Engineer: The target is YbaK, a deacylase that removes cysteine from mischarged tRNA. The site is mostly loops, bordered by helices and strands.

Target sequence: MGNFEEKLIQYMCHHHIAAKHLTFQESCHSVEEAARAANALPEDLVKNICLIDEHDNLIVAIVKGEDKVDPAKISKLLNIKKPRTAKPEEILEKTGYICGGVPSFGYAAVYLIDAMVMEKDIVYSGGGSQNSLVKISPQELLRANGGKVADIRK

Starting minibinder, 76 residues: DEKEIVRKFIKKNKDILSSLSKDELYKLFKKFAKKNNLNFAGVVEDDIYYYIYFYDDDDDDDDYDEYPFFRVKRKR

This is the structural model for those sequences.
Amino acid sequence: MGNFEEKLIQYMCHHHIAAKHLTFQESCHSVEEAARAANALPEDLVKNICLIDEHDNLIVAIVKGEDKVDPAKISKLLNIKKPRTAKPEEILEKTGYICGGVPSFGYAAVYLIDAMVMEKDIVYSGGGSQNSLVKISPQELLRANGGKVADIRK
Amino acid sequence: DEKEIVRKFIKKNKDILSSLSKDELYKLFKKFAKKNNLNFAGVVEDDIYYYIYFYDDDDDDDDYDEYPFFRVKRKR
């Protein structure tokens, strides 16, 4: 079990997050790979898309694996200039996790959760590494990250 | 396939790549990407691997999605 996975598990314990940390031998980087590894539907996967605003602040947009983030909706929602995607090195610096394994909580960010994610009973999010996931309800995910629910998908 | 180009390069040069520093890998893949008309996004590392990231091969600059990546096991 790697340092990133262990860090996230410790965070989940300390903050009493009602979720299950899952580790796999397979890669969970892509939606397709993650669904296969968890024996789950691709529609139950979420992505944590890391964005940078004009002030170098981290925004994390959480959408279903089949969806893509609409930056214009985020710009309007937050009354900011259109944010850009974070570079892999920026993601590591700002989240403390490797791009491809970023979880939906456990680091400082403005969290935005797409309204359609909240319609699911259970979702699978990044588990801190490319070989791990967190199985969690959308309600607990929202509680854990303190984010804002909004329509942010294309 | 752009993924196949990168995969073949890594497979062919595995021993050399695994011995390079993160900064050396960055420079190498920046040149490799330019030569092969790929969009290089960066390199990060953990205790075991280097992770080499590219942008998606679609030409939509507004594509806010996860980065595809490849990994190379580091020498100890």

Analyst: The binder meets this site with three strands and an acidic, tyrosine-bearing loop. All structures and outcomes here are predictions, so experiments might show different binding effects.

Engineer: The first trial changes the binder by Asp47Ile, Tyr51Phe and Asp62Phe. What happens?

Analyst: Computed binding drops sharply, leaving no reliable pose. Strand residue Tyr51, against target Ile98 and Gln130, loses its hydroxyl, while loop residue Asp62 loses the charge that pairs with target Lys82. Asp47 only grazes the target, but none of the three can be singled out.

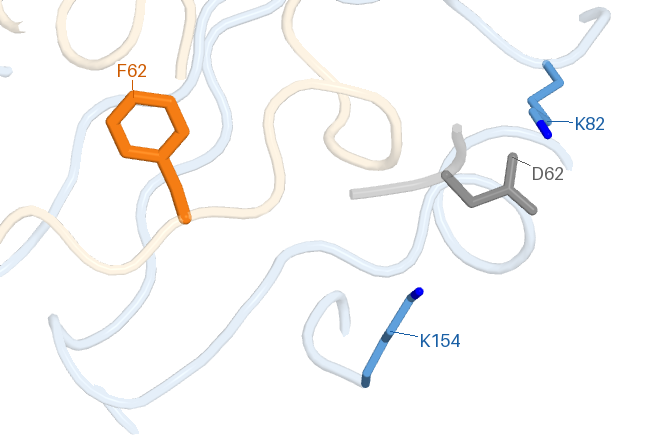
Asp62Phe near target Lys82 and Lys154, with the old side chain gray, the new one orange and target residues blue. These views use one predicted model apiece and draw its polar contacts as dashes; the text follows the consensus of the predictions, so the two can differ.

Engineer: Back on the starting design, what about Val44Thr, Pro68Ile and Phe69Leu?

Analyst: This is a far poorer predicted binder, with uncertain placement. Val44, on the first strand, rests against target Pro88, Glu89 and Ile98, where a hydroxyl may be unwelcome. Position 69 also gives up the ring that meets target His29 and Gln130.

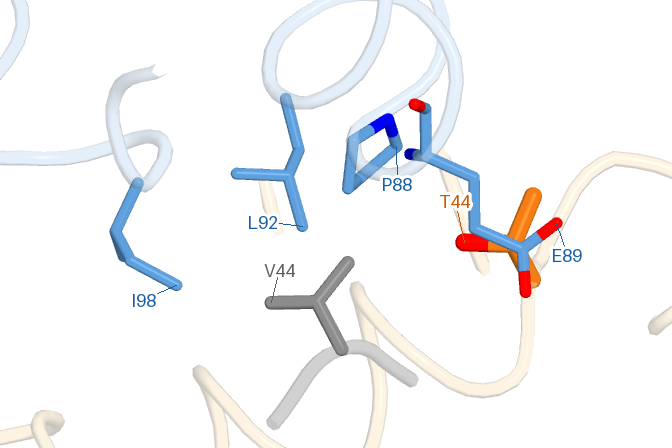
Val44Thr beside target Pro88, Glu89, Leu92 and Ile98.

Engineer: And Val44Asn, Tyr53Ile and Tyr64Trp?

Analyst: The modelled interface deteriorates badly, and the new contacts cannot be trusted. Loop residue Tyr64 ordinarily nestles among target Leu51, Pro71, Pro83 and Arg84, hydrogen bonding to the Pro83 backbone. Tryptophan may not fit there, although both strand changes could also hurt.

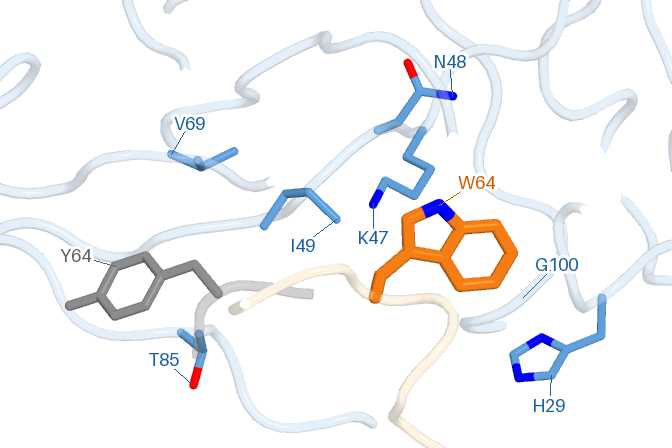
Tyr64Trp with target Lys47, Ile49, Val69 and Thr85.

Engineer: How do Tyr53Val and Asp65Gln fare?

Analyst: They underperform in silico, without a dependable pose. Valine cannot reproduce the hydrogen bond from Tyr53, on the second strand, to the backbone of target Cys99. Neutral glutamine cannot keep the salt bridge from Asp65 to target Lys47. Either loss could matter.

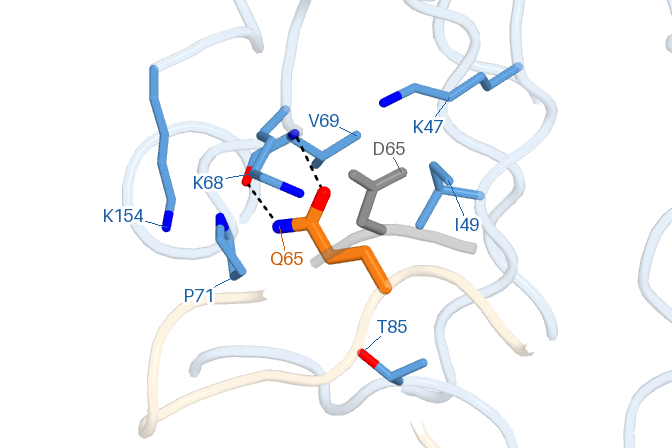
Asp65Gln near target Lys47, Ile49 and Lys68.

Engineer: What follows from Tyr51Met with Tyr67Glu?

Analyst: The pair is predicted to be strongly deleterious. Loop residue Tyr67 normally lies against target Ala86, Pro88 and Cys99 and hydrogen bonds to the Ala86 backbone. A carboxylate probably suits that nonpolar patch poorly, but the pose is unresolved and Tyr51 loses its ring too.

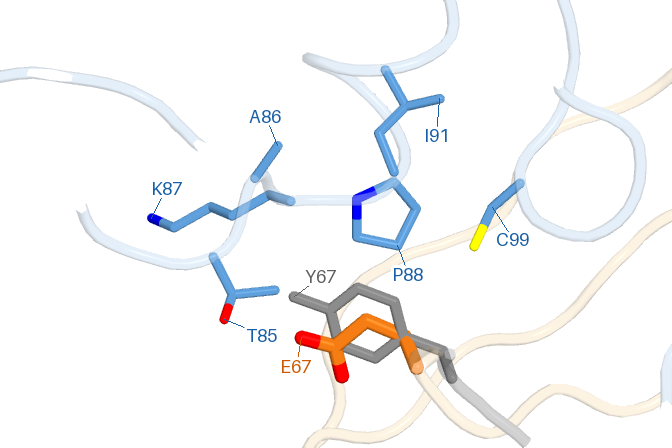
Tyr67Glu beside target Ala86, Pro88 and Cys99.

Engineer: What about Phe29Met and Asp65Glu?

Analyst: They are predicted to be neutral, so the starting design remains the running best. Helix position 29 has no lasting target contact. Glu65 keeps the salt bridge to target Lys47 and reaches Ile49, Lys68 and Val69. Losses elsewhere, including the bridge from Asp62 to target Lys82, may offset that gain.

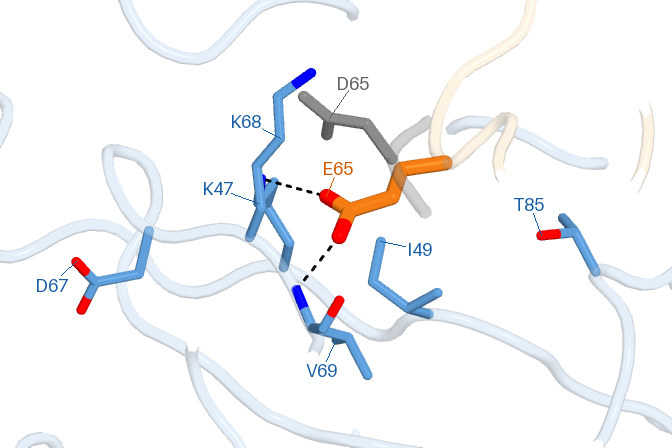
Asp65Glu among target Lys47, Ile49, Lys68 and Val69.

Engineer: And Lys14Asn, Tyr67Phe and Phe69Ile?

Analyst: Computed binding goes down. Phe67 keeps none of the tyrosine's steady contacts, suggesting that the hydroxyl holds the ring in place. Ile69 still touches target Gln130 but lets go of His29, while helix position 14 stays off the interface.

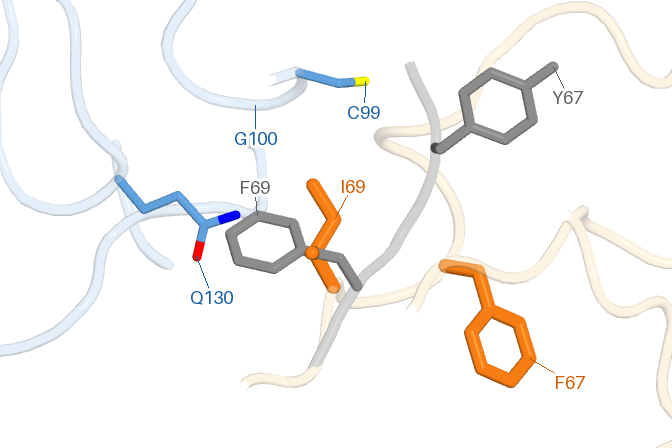
Tyr67Phe and Phe69Ile with target Cys99, Gly100 and Gln130.

Engineer: What do Asp47Asn, Tyr53Leu and Asp63Glu do?

Analyst: They make a poorer predicted binder, whose position is unclear. Leucine is hydrophobic but lacks tyrosine's flat ring for target Pro88 and its hydroxyl for the Cys99 backbone. Lengthening Asp63, beside target Lys68, might contribute too.

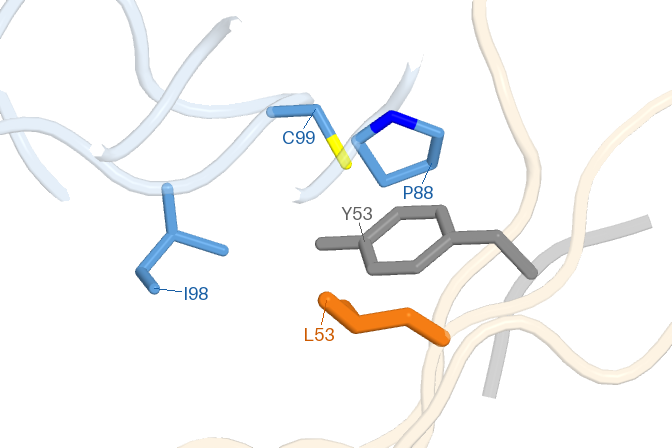
Tyr53Leu near target Pro88, Ile98 and Cys99.

Engineer: Suppose Glu2Gln accompanies Val44Thr and Pro68Ile.

Analyst: That underperforms severely in silico, with no credible pose even though Phe69 is intact. Glu2 makes no lasting contact, so suspicion falls on polarity at 44 or on losing Pro68, which only brushes target His29 but may stiffen the binder's loop.

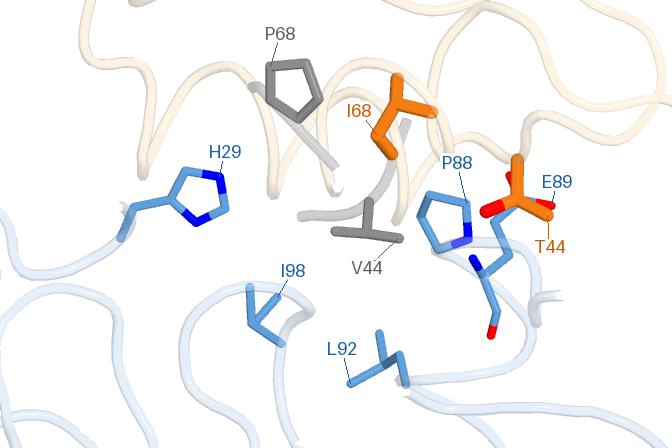
Val44Thr and Pro68Ile with target His29, Pro88 and Ile98.

Engineer: And Lys27Glu, Val44Thr and Phe69Met?

Analyst: Computed binding falls steeply, and placement is again unreliable. Lys27 is off the interface, while methionine replaces the ring beside target His29. All three variants carrying Thr44 fare badly, which implicates it without isolating it.

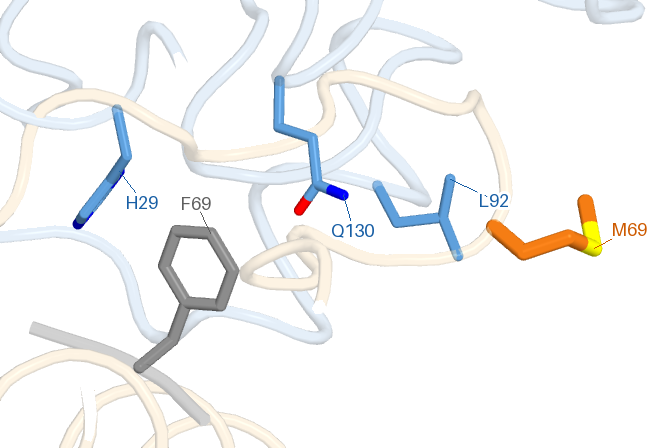
Phe69Met near target His29, Leu92 and Gln130.

Engineer: How about Val44Leu with Asp62Gln?

Analyst: The modelled interface improves, making this the running best. Leu44 keeps valine's contacts and also reaches target Leu92, plausibly filling the hydrophobic patch more completely. Gln62 trades the salt bridge with target Lys82 for a backbone hydrogen bond to Thr85, which binder Tyr64 now bonds to as well. Either change could supply the benefit.

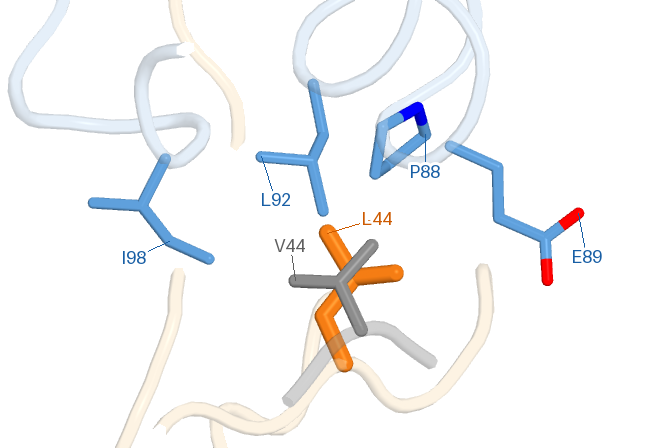
Val44Leu beside target Pro88, Glu89, Leu92 and Ile98.

Engineer: With both carried forward, what does Asp46Pro do?

Analyst: It is predicted to be highly deleterious, and no trustworthy pose emerges. Asp46 only skims target Phe4. Proline restricts the backbone and removes an amide hydrogen, so it may distort the loop linking the strands that carry Leu44 and Tyr51.

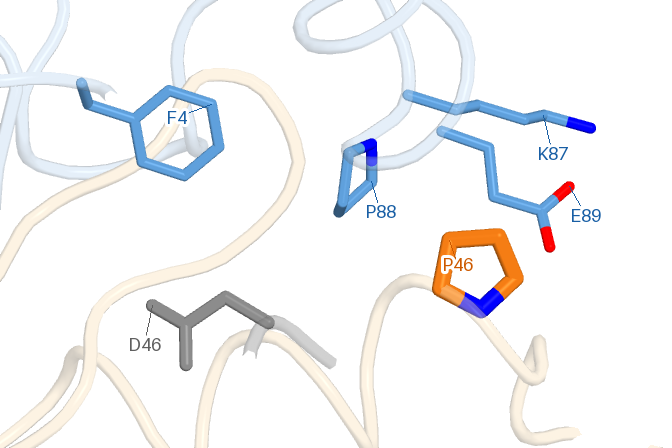
Asp46Pro near target Phe4, Pro88 and Glu89.

Engineer: What about the loop changes Ile48Glu, Asp59Asn and Arg76Gln?

Analyst: This is a better predicted binder, and all three join the running best. None holds a target contact before or after. Binder Asp61 gains a hydrogen bond to target Thr85 as binder Tyr67 loses touch with that residue, but the contacts offer no clear explanation.

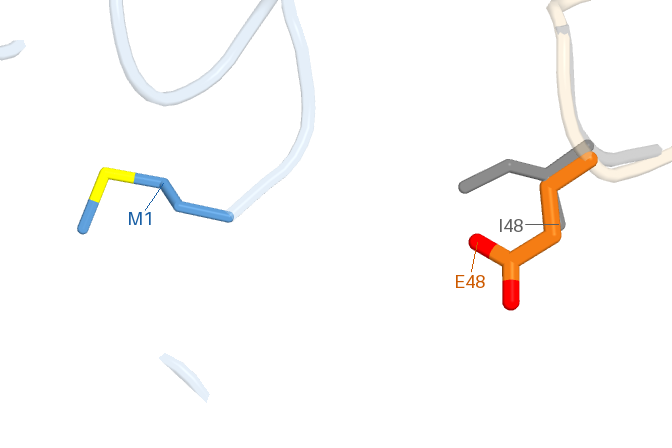
Ile48Glu with target Met1.

Engineer: And Leu38Tyr, also in a loop?

Analyst: Computed binding goes far down. Neither side chain steadily touches the target, yet Tyr64 loses packing against target Pro83 and Arg84, and the Asp61 hydrogen bond disappears. The larger ring may disturb the binder's own structure.

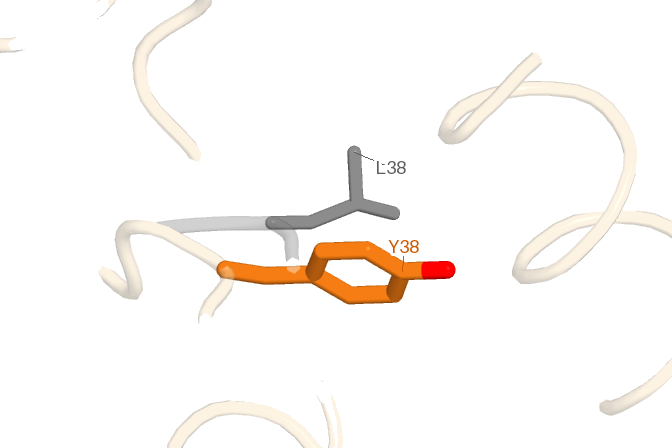
Leu38Tyr, with no target residue close enough to draw.

Engineer: What comes of Lys34Glu with Gln62Glu?

Analyst: The modelled interface deteriorates greatly. Helix position 34 stays out of contact, and position 62 merely grazes target Thr85 either way, though Asp61 loses its bond there. Extra negative charge might unsettle the already acidic loop, but that is speculative.

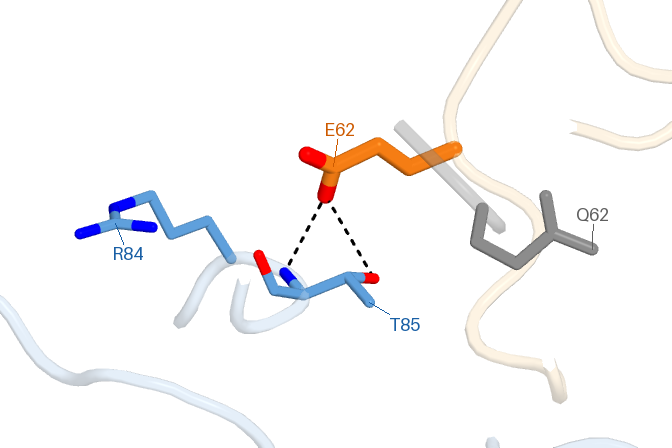
Gln62Glu beside target Arg84 and Thr85.

Engineer: How does Glu66Val compare?

Analyst: It underperforms by a wide margin in silico. Valine still touches target Lys47, as glutamate does, and the Asp61 bond is again lost. An acid probably complements that lysine better, and a beta-branched residue may also reshape the loop.

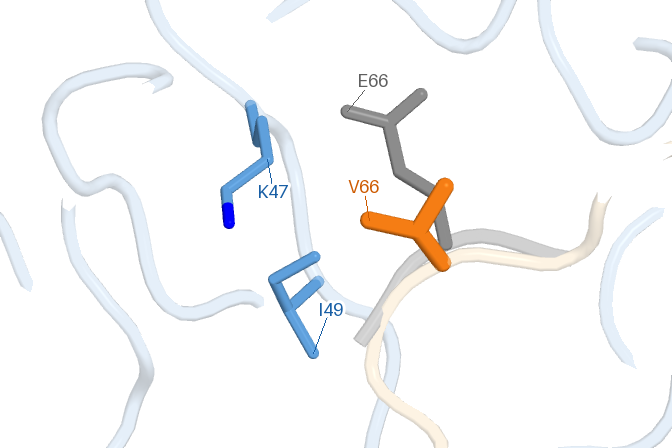
Glu66Val near target Lys47 and Ile49.

Engineer: And Asp63Gln with Arg71Gln?

Analyst: That is a much poorer predicted binder. In the running best, Asp63 forms a salt bridge with target Lys68, whereas Gln63 meets target Ile49 and the Val69 backbone. Position 71 moves from target Ser27 to Gln130. The pose shifts and Tyr64 loses its bond to target Pro83, so the salt bridge may help align the loop.

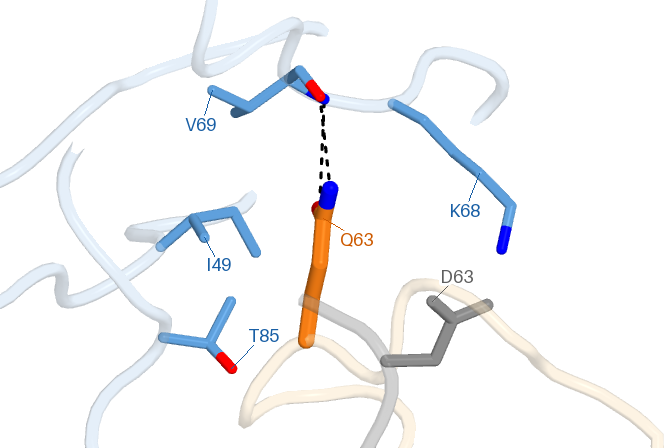
Asp63Gln among target Ile49, Lys68 and Val69.

Engineer: What does Arg71Val do, on the third strand?

Analyst: Computed binding goes up, and the change enters the running best. Where arginine leans on target Ser27, valine sits against His29 and Gln130, and binder Phe69 gains target Gly100. A compact, strand-favoring side chain probably lets this edge fit closer. The Asp61 bond vanishes here too, so its loss alone is unlikely to explain the earlier setbacks.

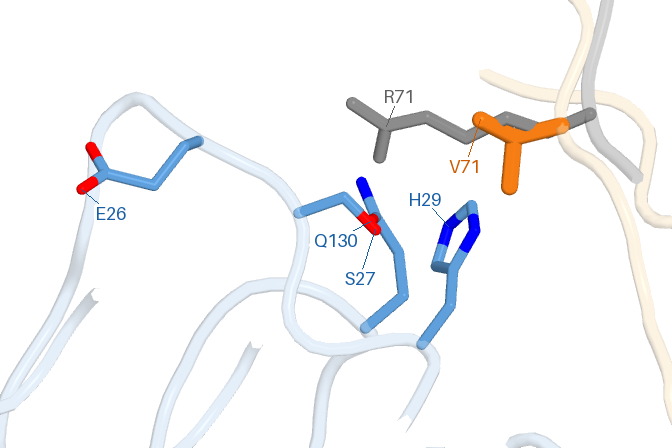
Arg71Val with target Ser27, His29 and Gln130.

Engineer: And Leu44Phe?

Analyst: The modelled interface deteriorates sharply. Phenylalanine keeps target Pro88 and Glu89 but loses Leu92 and Ile98, while binder Val71 parts from target His29. The rigid ring apparently cannot settle where leucine does.

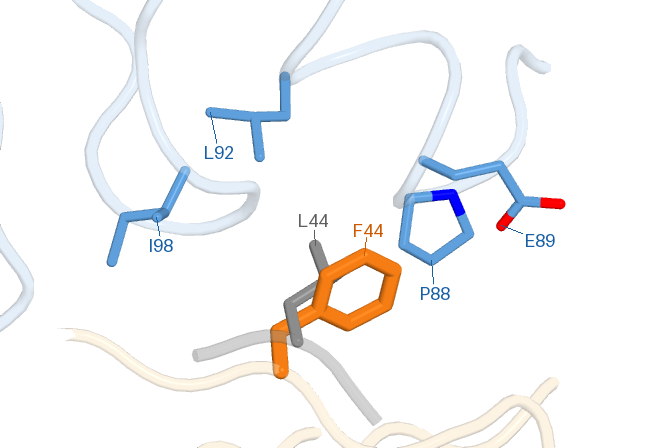
Leu44Phe beside target Pro88, Glu89, Leu92 and Ile98.

Engineer: Which design is best overall?

Analyst: The one carrying Val44Leu, Ile48Glu, Asp59Asn, Asp62Gln, Arg71Val and Arg76Gln. It far outperforms the start in silico, with a confidently modelled interface.

Final sequence: DEKEIVRKFIKKNKDILSSLSKDELYKLFKKFAKKNNLNFAGVLEDDEYYYIYFYDDDNDDQDYDEYPFFVVKRKQ

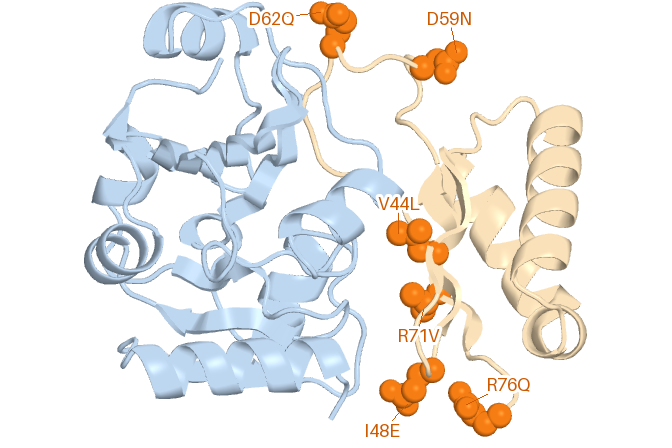
The final complex, with the target pale blue, the binder pale orange and side chains that differ from the start as orange spheres.

Engineer: What does this target want from a binder?

Analyst: The predictions favor a medium aliphatic side chain at binder position 44, with leucine spanning target Pro88, Leu92 and Ile98. They favor tyrosines at 53, 64 and 67, which combine packing with hydrogen bonds to the target backbone at Cys99, Pro83 and Ala86, respectively. Binder Tyr51, Phe69 and a compact Val71 cover the area around target Gln130. Acids at 63, 65 and 66 complement target Lys68 and Lys47, with glutamate apparently tolerated at 65.

Single changes argue against phenylalanine at 44, proline at 46, tyrosine at 38 and valine at 66. Polar residues at 44 and replacements for the interface tyrosines also look unfavorable in the models, though that evidence comes from combined changes.